Editing a nanobody against a beta-hydroxyacyl-ACP dehydratase

The target was a beta-hydroxyacyl-ACP dehydratase from a Halobacteriovoraceae bacterium, and the binder was a 118-residue nanobody. All structures and outcomes here were computed, with the predicted interface as the basis for comparison, and none was measured.

Target sequence: MLFNNDEVKSFLPHRDPFLFVDSVEEVTLPPEVDENKPNLALKDCIGATVTASFYTKKDLDIFSGHFPENPVLPGVIQIEMMAQASCFMSSKVYKEPENYRLEVALMGASHCKFRKPVLPDMDLTIKAKLVKVRGPVISYEGEIYHGENLMSEASLLASVKFIERDS

Starting nanobody: EVQLVESGGGLVQPGGSLRLSCAASDYPVSTIVMGWYRQAPGKGREFVAAIFVSGDTDYADSVKGRFTISRDNSKNTVYLQMNSLRAEDTAVYYCAALIFNGDLLEYWGQGTQVTVSS

A model of the two together, with the target as the first chain:
């Protein structure tokens, strides 16, 4: 486990009821990337992956409204889960997160497929892969699994800024 | 398809200023991400500045406080005002349009040379 729940909250600005990453198990750079390289930048890390976890507790407020007698996790929340997990790719570049605040804006999602319903009481694995970096504009591939079952996938576009805190 | 034409490059002394222009055709600059990138000899292309649909801007640390990106929607043109120029700013400067239409589509200009030399 790379980030426990408290460490996730230290990295992400999101909070209950809109935090959809319980923990981050792994952030892996491609083998050709030297993570100790001076001035390592996110553009150097194309192909990096994140593996994160989330448990869909049956008492999540989302399920009471979507839908009261047929609870299912909305597809749009699955997109948000992928986006939150993808932020952790930057953890290999911004290793001292206390020096920065993270500003993220989701700019788009495409090629979205919701293959199987995500139900209450599922242990989800969230995977993200860094595809392109164009300055602050970042492209990702996201997937959500339950066991071996691919539940959903999407391509994501976001703007990501790490803003130095006043010292 | 977006066509981008850069202009305004040239030779300038250290401490000088230049203003680059990027005229876009066939797509409103107000609806997409526009940016400036540069490539020095023997180096990879690096990010310089971006302007988002909202009007929010972002800059590489190396140019923050010296360069300003701006947009004139009536002329469908994006600008890069470069002040306090240094020898290390010498590069070919490229304008880029980034459009999300299912995939991230990238359109690049041909580039304009900026040379900072005494």

Residues are numbered sequentially along each chain, without an antibody numbering scheme. The starting design lay across several target strands and a loop. Its CDR3 covered the target's G108–H111, V137 and L157 and met the basic pair K132 and R134. CDR2 lay against target M107, P136, V137, S159 and K161, while framework residues Y37 and F47 met the target's R134–P136 stretch.

Each round edited the best design so far, called the reference. Edits were discarded unless the variant became the new reference.

Round 1. L104I and E106D changed CDR3 together. L104 had rested on target L157 and hydrogen-bonded through its backbone to K132, while E106 formed salt bridges with target K132 and R134. The binder bearing both edits was predicted to underperform the reference by far. It had no reliable placement, so its contacts could not be read. Aspartate's shorter reach or isoleucine's different branching could have been responsible.

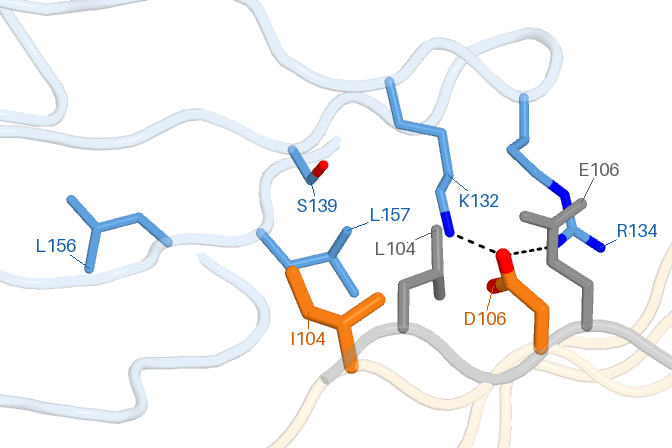
L104I and E106D near target K132, R134 and L157, with old side chains gray, new ones orange and target residues blue. Here and below, any dashes link polar atoms that lie close in one sampled model; only those that persist from model to model count as bonds in the text.

Round 2. D103E lengthened a CDR3 acid that had only grazed target H111. The variant's predicted grip was looser than before. E103 brushed target L157 instead. Binder I99 gained contacts with M107, V137 and L157, but F100 lost G108 and A109, and L98 lost V137. The longer side chain may have shifted the loop unfavorably.

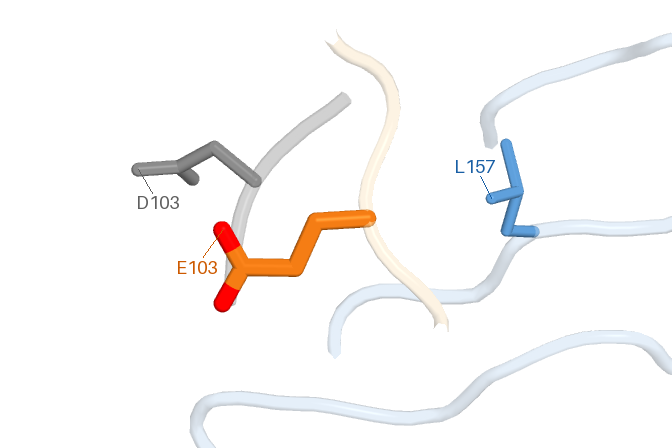
D103E near target L157, with the old binder laid onto the new pose.

Round 3. F100W enlarged the CDR3 ring lying on target G108, A109, S110 and L157. Against the reference, the variant was predicted to bind more tightly. W100 kept those neighbors and added S155 and L156, although binder A50 lost target P136. Small target side chains leave a strand surface exposed, and the broader ring probably covered more of it. This became the reference.

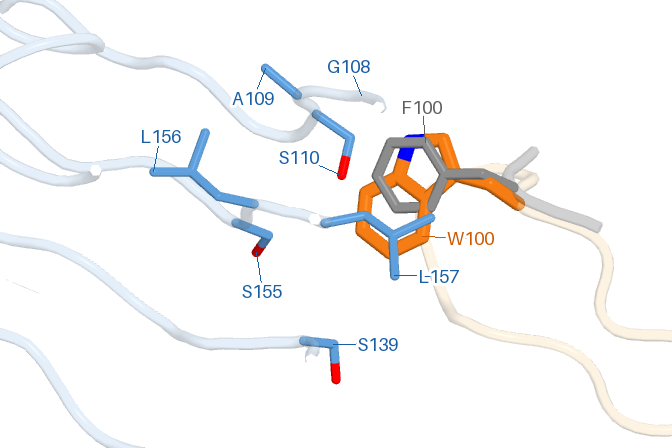
F100W beside target G108–S110 and S155–L157.

Round 4. E106M removed the CDR3 charge that paired with target K132 and R134. The variant's modelled binding fell far below the reference, and no dependable pose emerged. Methionine has ample length but cannot form salt bridges, which suggested that this basic patch needed an acid.

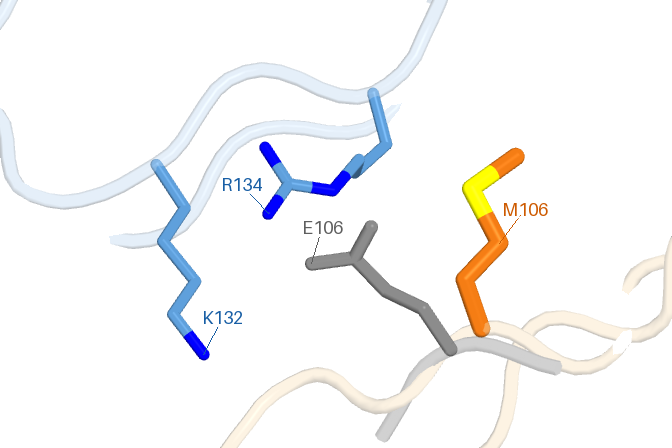
E106M beside target K132 and R134.

Round 5. V33I in CDR1 came with F52Y in CDR2. V33 had scarcely reached target M107 and V137, while F52 touched both, along with P136 and S159. The pair was a predicted improvement and became the reference. I33 now sat firmly against M107 and V137, and Y52 kept all the old partners except P136. Binder D58 gained a salt bridge to K161 and W100 reached S139, while T57 lost its backbone bond to K161. Fuller coverage of the hydrophobic patch may have helped, but neither edit could be credited alone.

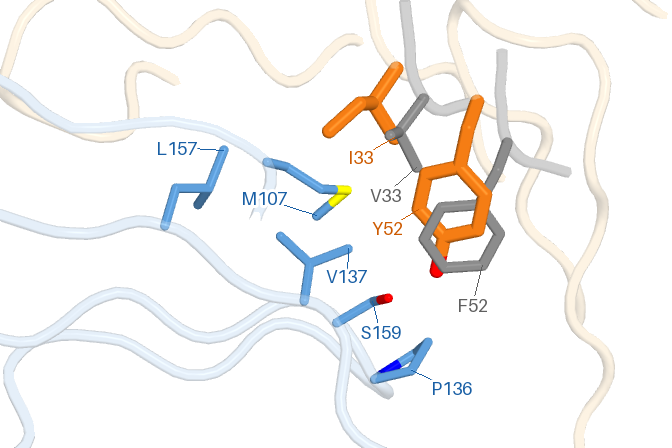
F52Y and V33I near target M107, P136, V137 and S159.

Round 6. Y52I removed the ring spanning target M107, V137 and S159. According to the model, this probably impaired recognition. I52 retained only M107. Binder T57 regained its bond to K161, but framework Y37 lost target R134, and R45 lost a backbone hydrogen bond to target K43. Isoleucine seemed too small to span the patch as the rings had.

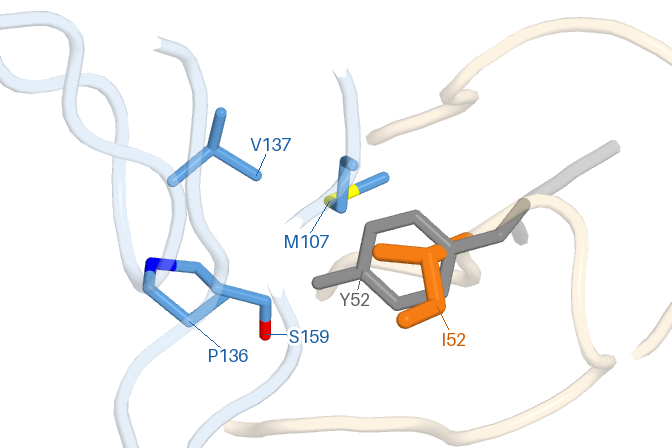
Y52I near target M107, V137 and S159.

Round 7. I33L was paired with G102S in CDR3. I33 had pressed against target M107 and V137, and G102 lay lightly near S110, H111 and S155. The binder bearing these edits did far worse than the reference in the prediction. L33 only skimmed its partners and binder L98 lost V137, although S102 made a backbone hydrogen bond to S110. Poorer hydrophobic fit, lost glycine flexibility or both might explain the drop.

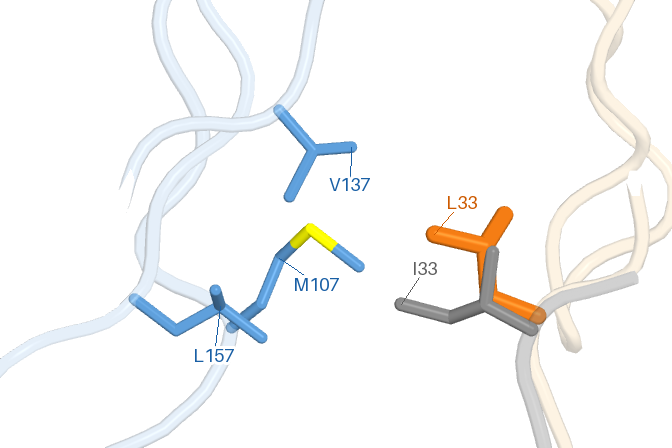
I33L near target M107, V137 and L157.

Round 8. D56R reversed a CDR2 charge. D56 had paired with target K161 at the start but had no stable partner in the reference. The variant's computed grip was tighter than before, and it became the reference. R56 hydrogen-bonded to target S159. Arginine's long, donor-rich side chain probably reached a hydroxyl that aspartate could not.

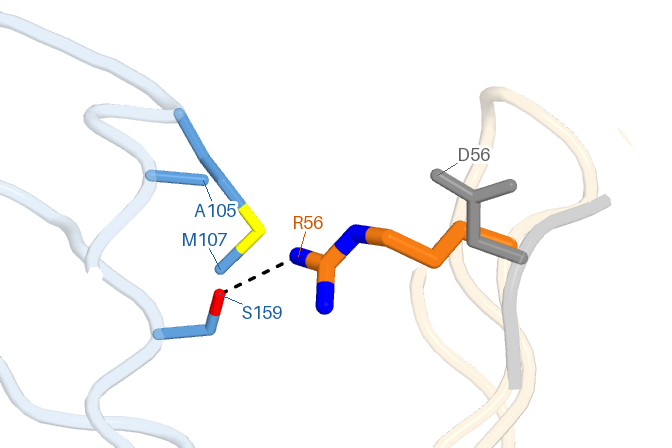
D56R near target A105, M107 and S159.

Round 9. L104N put a polar group where leucine had lain against target K132 and L157. The variant was expected to bind far more weakly than the reference. The backbone bond to K132 survived, but both side-chain contacts vanished. Binder W100 gained V137 while losing S155 and L156, and E106 no longer lay snugly against R134. Leucine's nonpolar bulk apparently helped seat the whole loop.

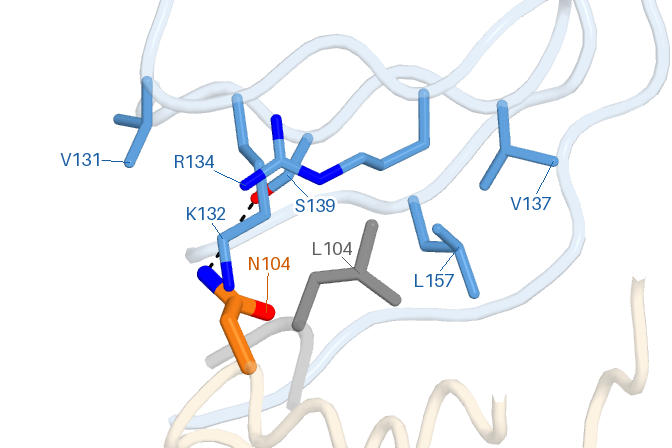
L104N near target K132, R134 and L157.

Round 10. L98V shortened the CDR3 residue resting on target R134 and V137. Predicted binding fell well short of the reference, by a large margin, and the binder could not be placed with confidence. Valine is also hydrophobic, so leucine's reach and shape probably mattered.

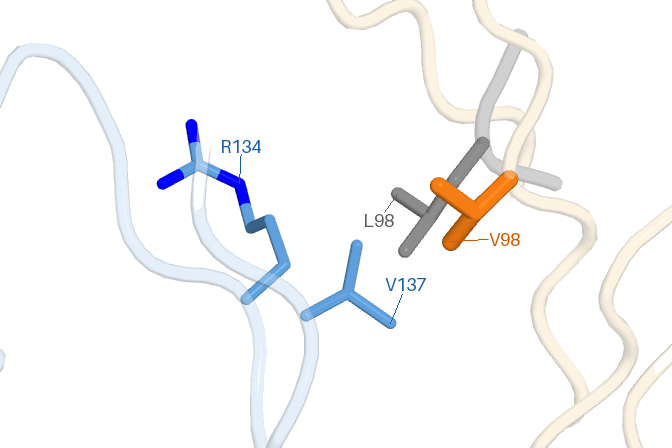
L98V beside target R134 and V137.

Round 11. W100V removed the ring covering target G108, S110, S139 and S155–L157. The model showed a large regression from the reference, with no trustworthy pose. A small branched side chain presumably could not cover this broad surface.

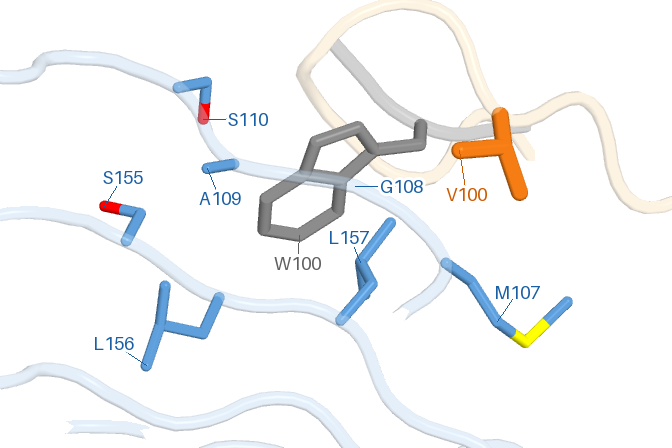
W100V near target G108–S110 and S155–L157.

Round 12. W100F restored the original ring at that same patch, where tryptophan stretched from target G108 to S139. The prediction was that recognition probably stayed about the same, so the reference stood. F100 touched G108–S110 and S155–L157 but not S139, and binder R45 lost its bond to K43. Phenylalanine now reached the residues tryptophan had added in round 3, suggesting that the larger ring's advantage depended on the surrounding design.

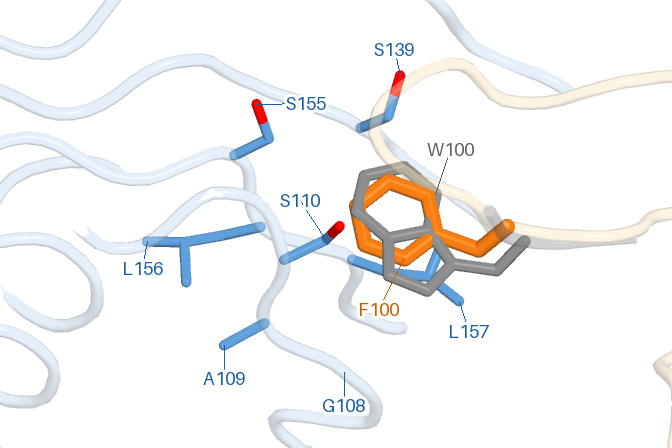
W100F near target G108–S110, S139 and S155–L157.

Round 13. R56E was combined with W100F. R56 had bonded to target S159, and W100 covered the strand patch around S110 and L157. The binder bearing both was predicted to underperform the reference. E56 found no lasting partner, binder Y52 lost S159, and F100 held most of the patch but not G108 or S139. Since W100F alone had been about neutral, R56E was the likelier cause, plausibly through the lost hydrogen bond.

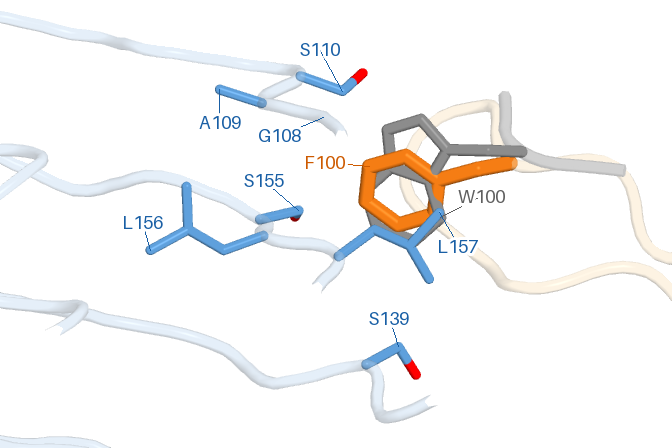
W100F, one of the paired edits, near target S110 and S155–L157.

Round 14. L104V shortened the leucine touching target K132 and L157. The variant's modelled grip was looser than before. V104 kept its backbone bond and side-chain contact with K132 but missed L157. Binder W100 lost S139, and E106 lost its close fit against R134. Valine cost less than asparagine had, probably because it preserved some nonpolar contact.

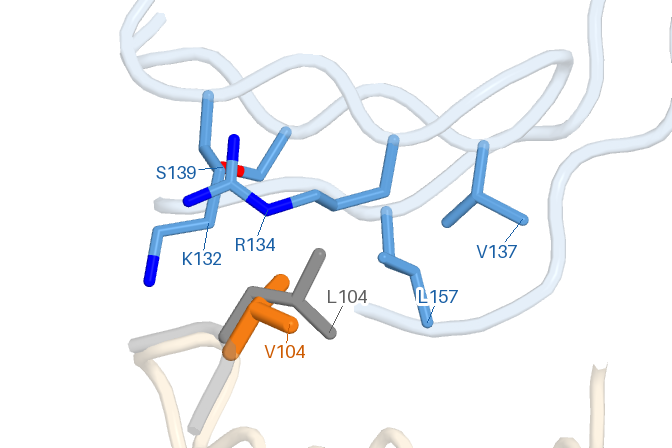
L104V near target K132, R134 and L157.

Round 15. Y52H and W100Q made two aromatic positions more polar. Y52 had covered target M107, V137 and S159, and W100 the surface around S110 and L157. Compared with the reference, predicted binding was far weaker, and the pose was too uncertain to interpret. Reduced nonpolar coverage was a plausible cause, though the edits' shares could not be separated.

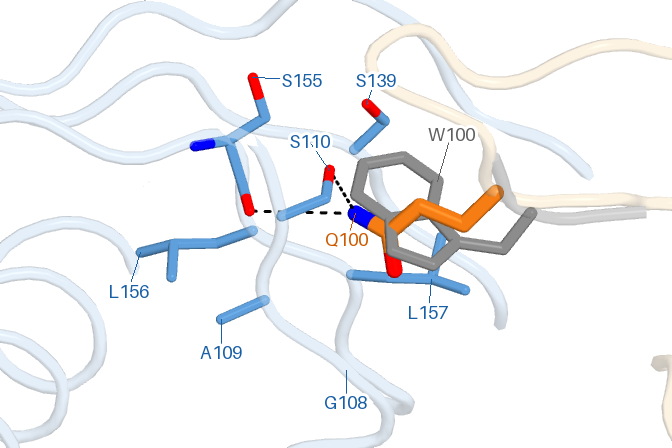
W100Q near target G108–S110 and S155–L157.

Round 16. G102L and L104Y added bulk to CDR3. G102 had made little contact, whereas L104 touched target K132 and L157 and bonded to K132 through its backbone. The variant's computed binding trailed the reference badly. L102 made a backbone bond to H111, and Y104 kept both neighbors but lost the bond to K132. Binder W100 traded S139 for A109, and E106 sat less closely against R134. Either larger residue might have distorted the loop.

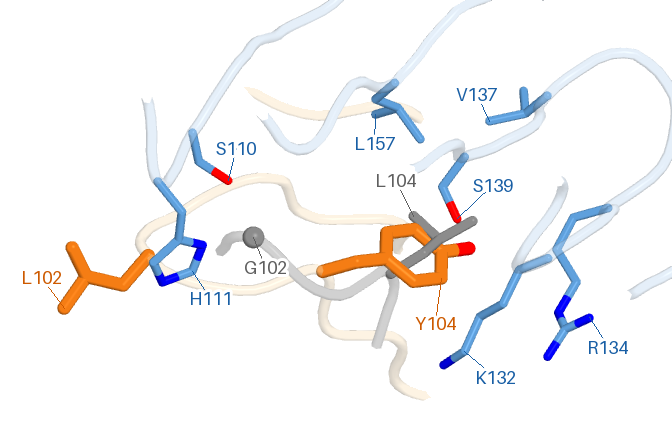
L104Y and G102L near target S110, H111, K132 and L157.

Round 17. D58A removed the CDR2 acid that touched target P136 and formed a salt bridge with K161. The result was a predicted regression from the reference. A58 only grazed P136, the salt bridge was gone, and binder R56 lost its bond to S159. D58 may therefore have both held the lysine and steadied the neighboring arginine.

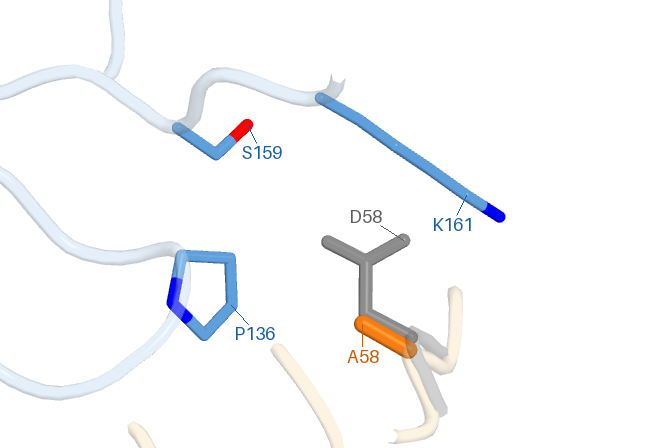
D58A near target P136, S159 and K161.

Round 18. L98R put a long, charged side chain where leucine had met target R134 and V137. By the model's account, this probably impaired recognition severely, and no reliable pose was found. A positive charge beside R134, or too much length for the site, could explain it. Together with L98V, this pointed to a need for a closely fitting hydrophobe.

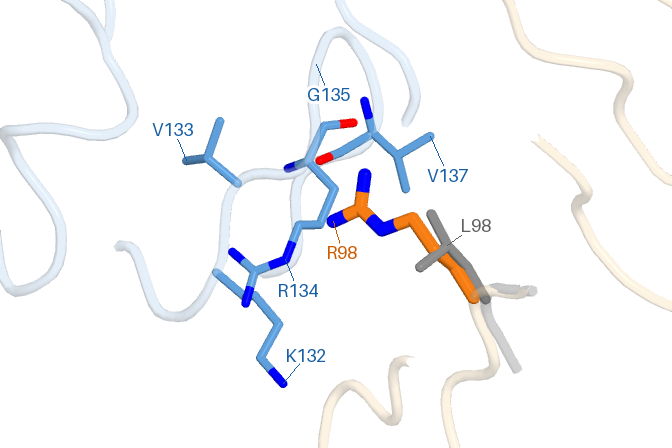
L98R near target K132, R134 and V137, with the variant laid onto the earlier design's pose.

The best design overall was the one from round 8, carrying V33I, F52Y, D56R and F100W. It was predicted to bind far better than the start, with a confidently modelled interface.

Final nanobody: EVQLVESGGGLVQPGGSLRLSCAASDYPVSTIIMGWYRQAPGKGREFVAAIYVSGRTDYADSVKGRFTISRDNSKNTVYLQMNSLRAEDTAVYYCAALIWNGDLLEYWGQGTQVTVSS

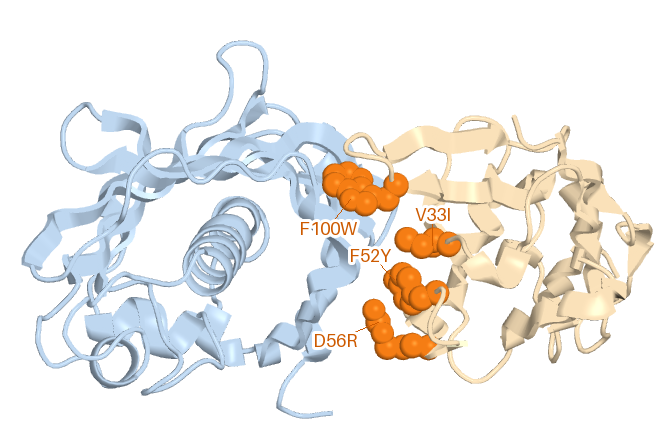
The final complex, with the target pale blue, the binder pale orange and side chains that differ from the start as orange spheres.

For this target, the predictions favored a large aromatic at binder position 100, over target G108–S110 and S155–L157. Tryptophan was best at first, and phenylalanine matched it later. They favored leucine at 98, against target R134 and V137, leucine at 104, against K132 and L157, and glutamate at 106 to pair with K132 and R134. Over target M107 and V137, they favored I33 and Y52 as a pair. Nearby, binder R56 supplied a hydrogen bond to target S159, and D58 a salt bridge to K161.

The predictions argued against removing the acids at 58 and 106, shrinking the rings at 52 and 100 to aliphatic residues, shortening or adding polarity to either leucine, lengthening D103, and placing an acid at 56. Replacing G102 also looked risky, although it was tried only alongside other edits.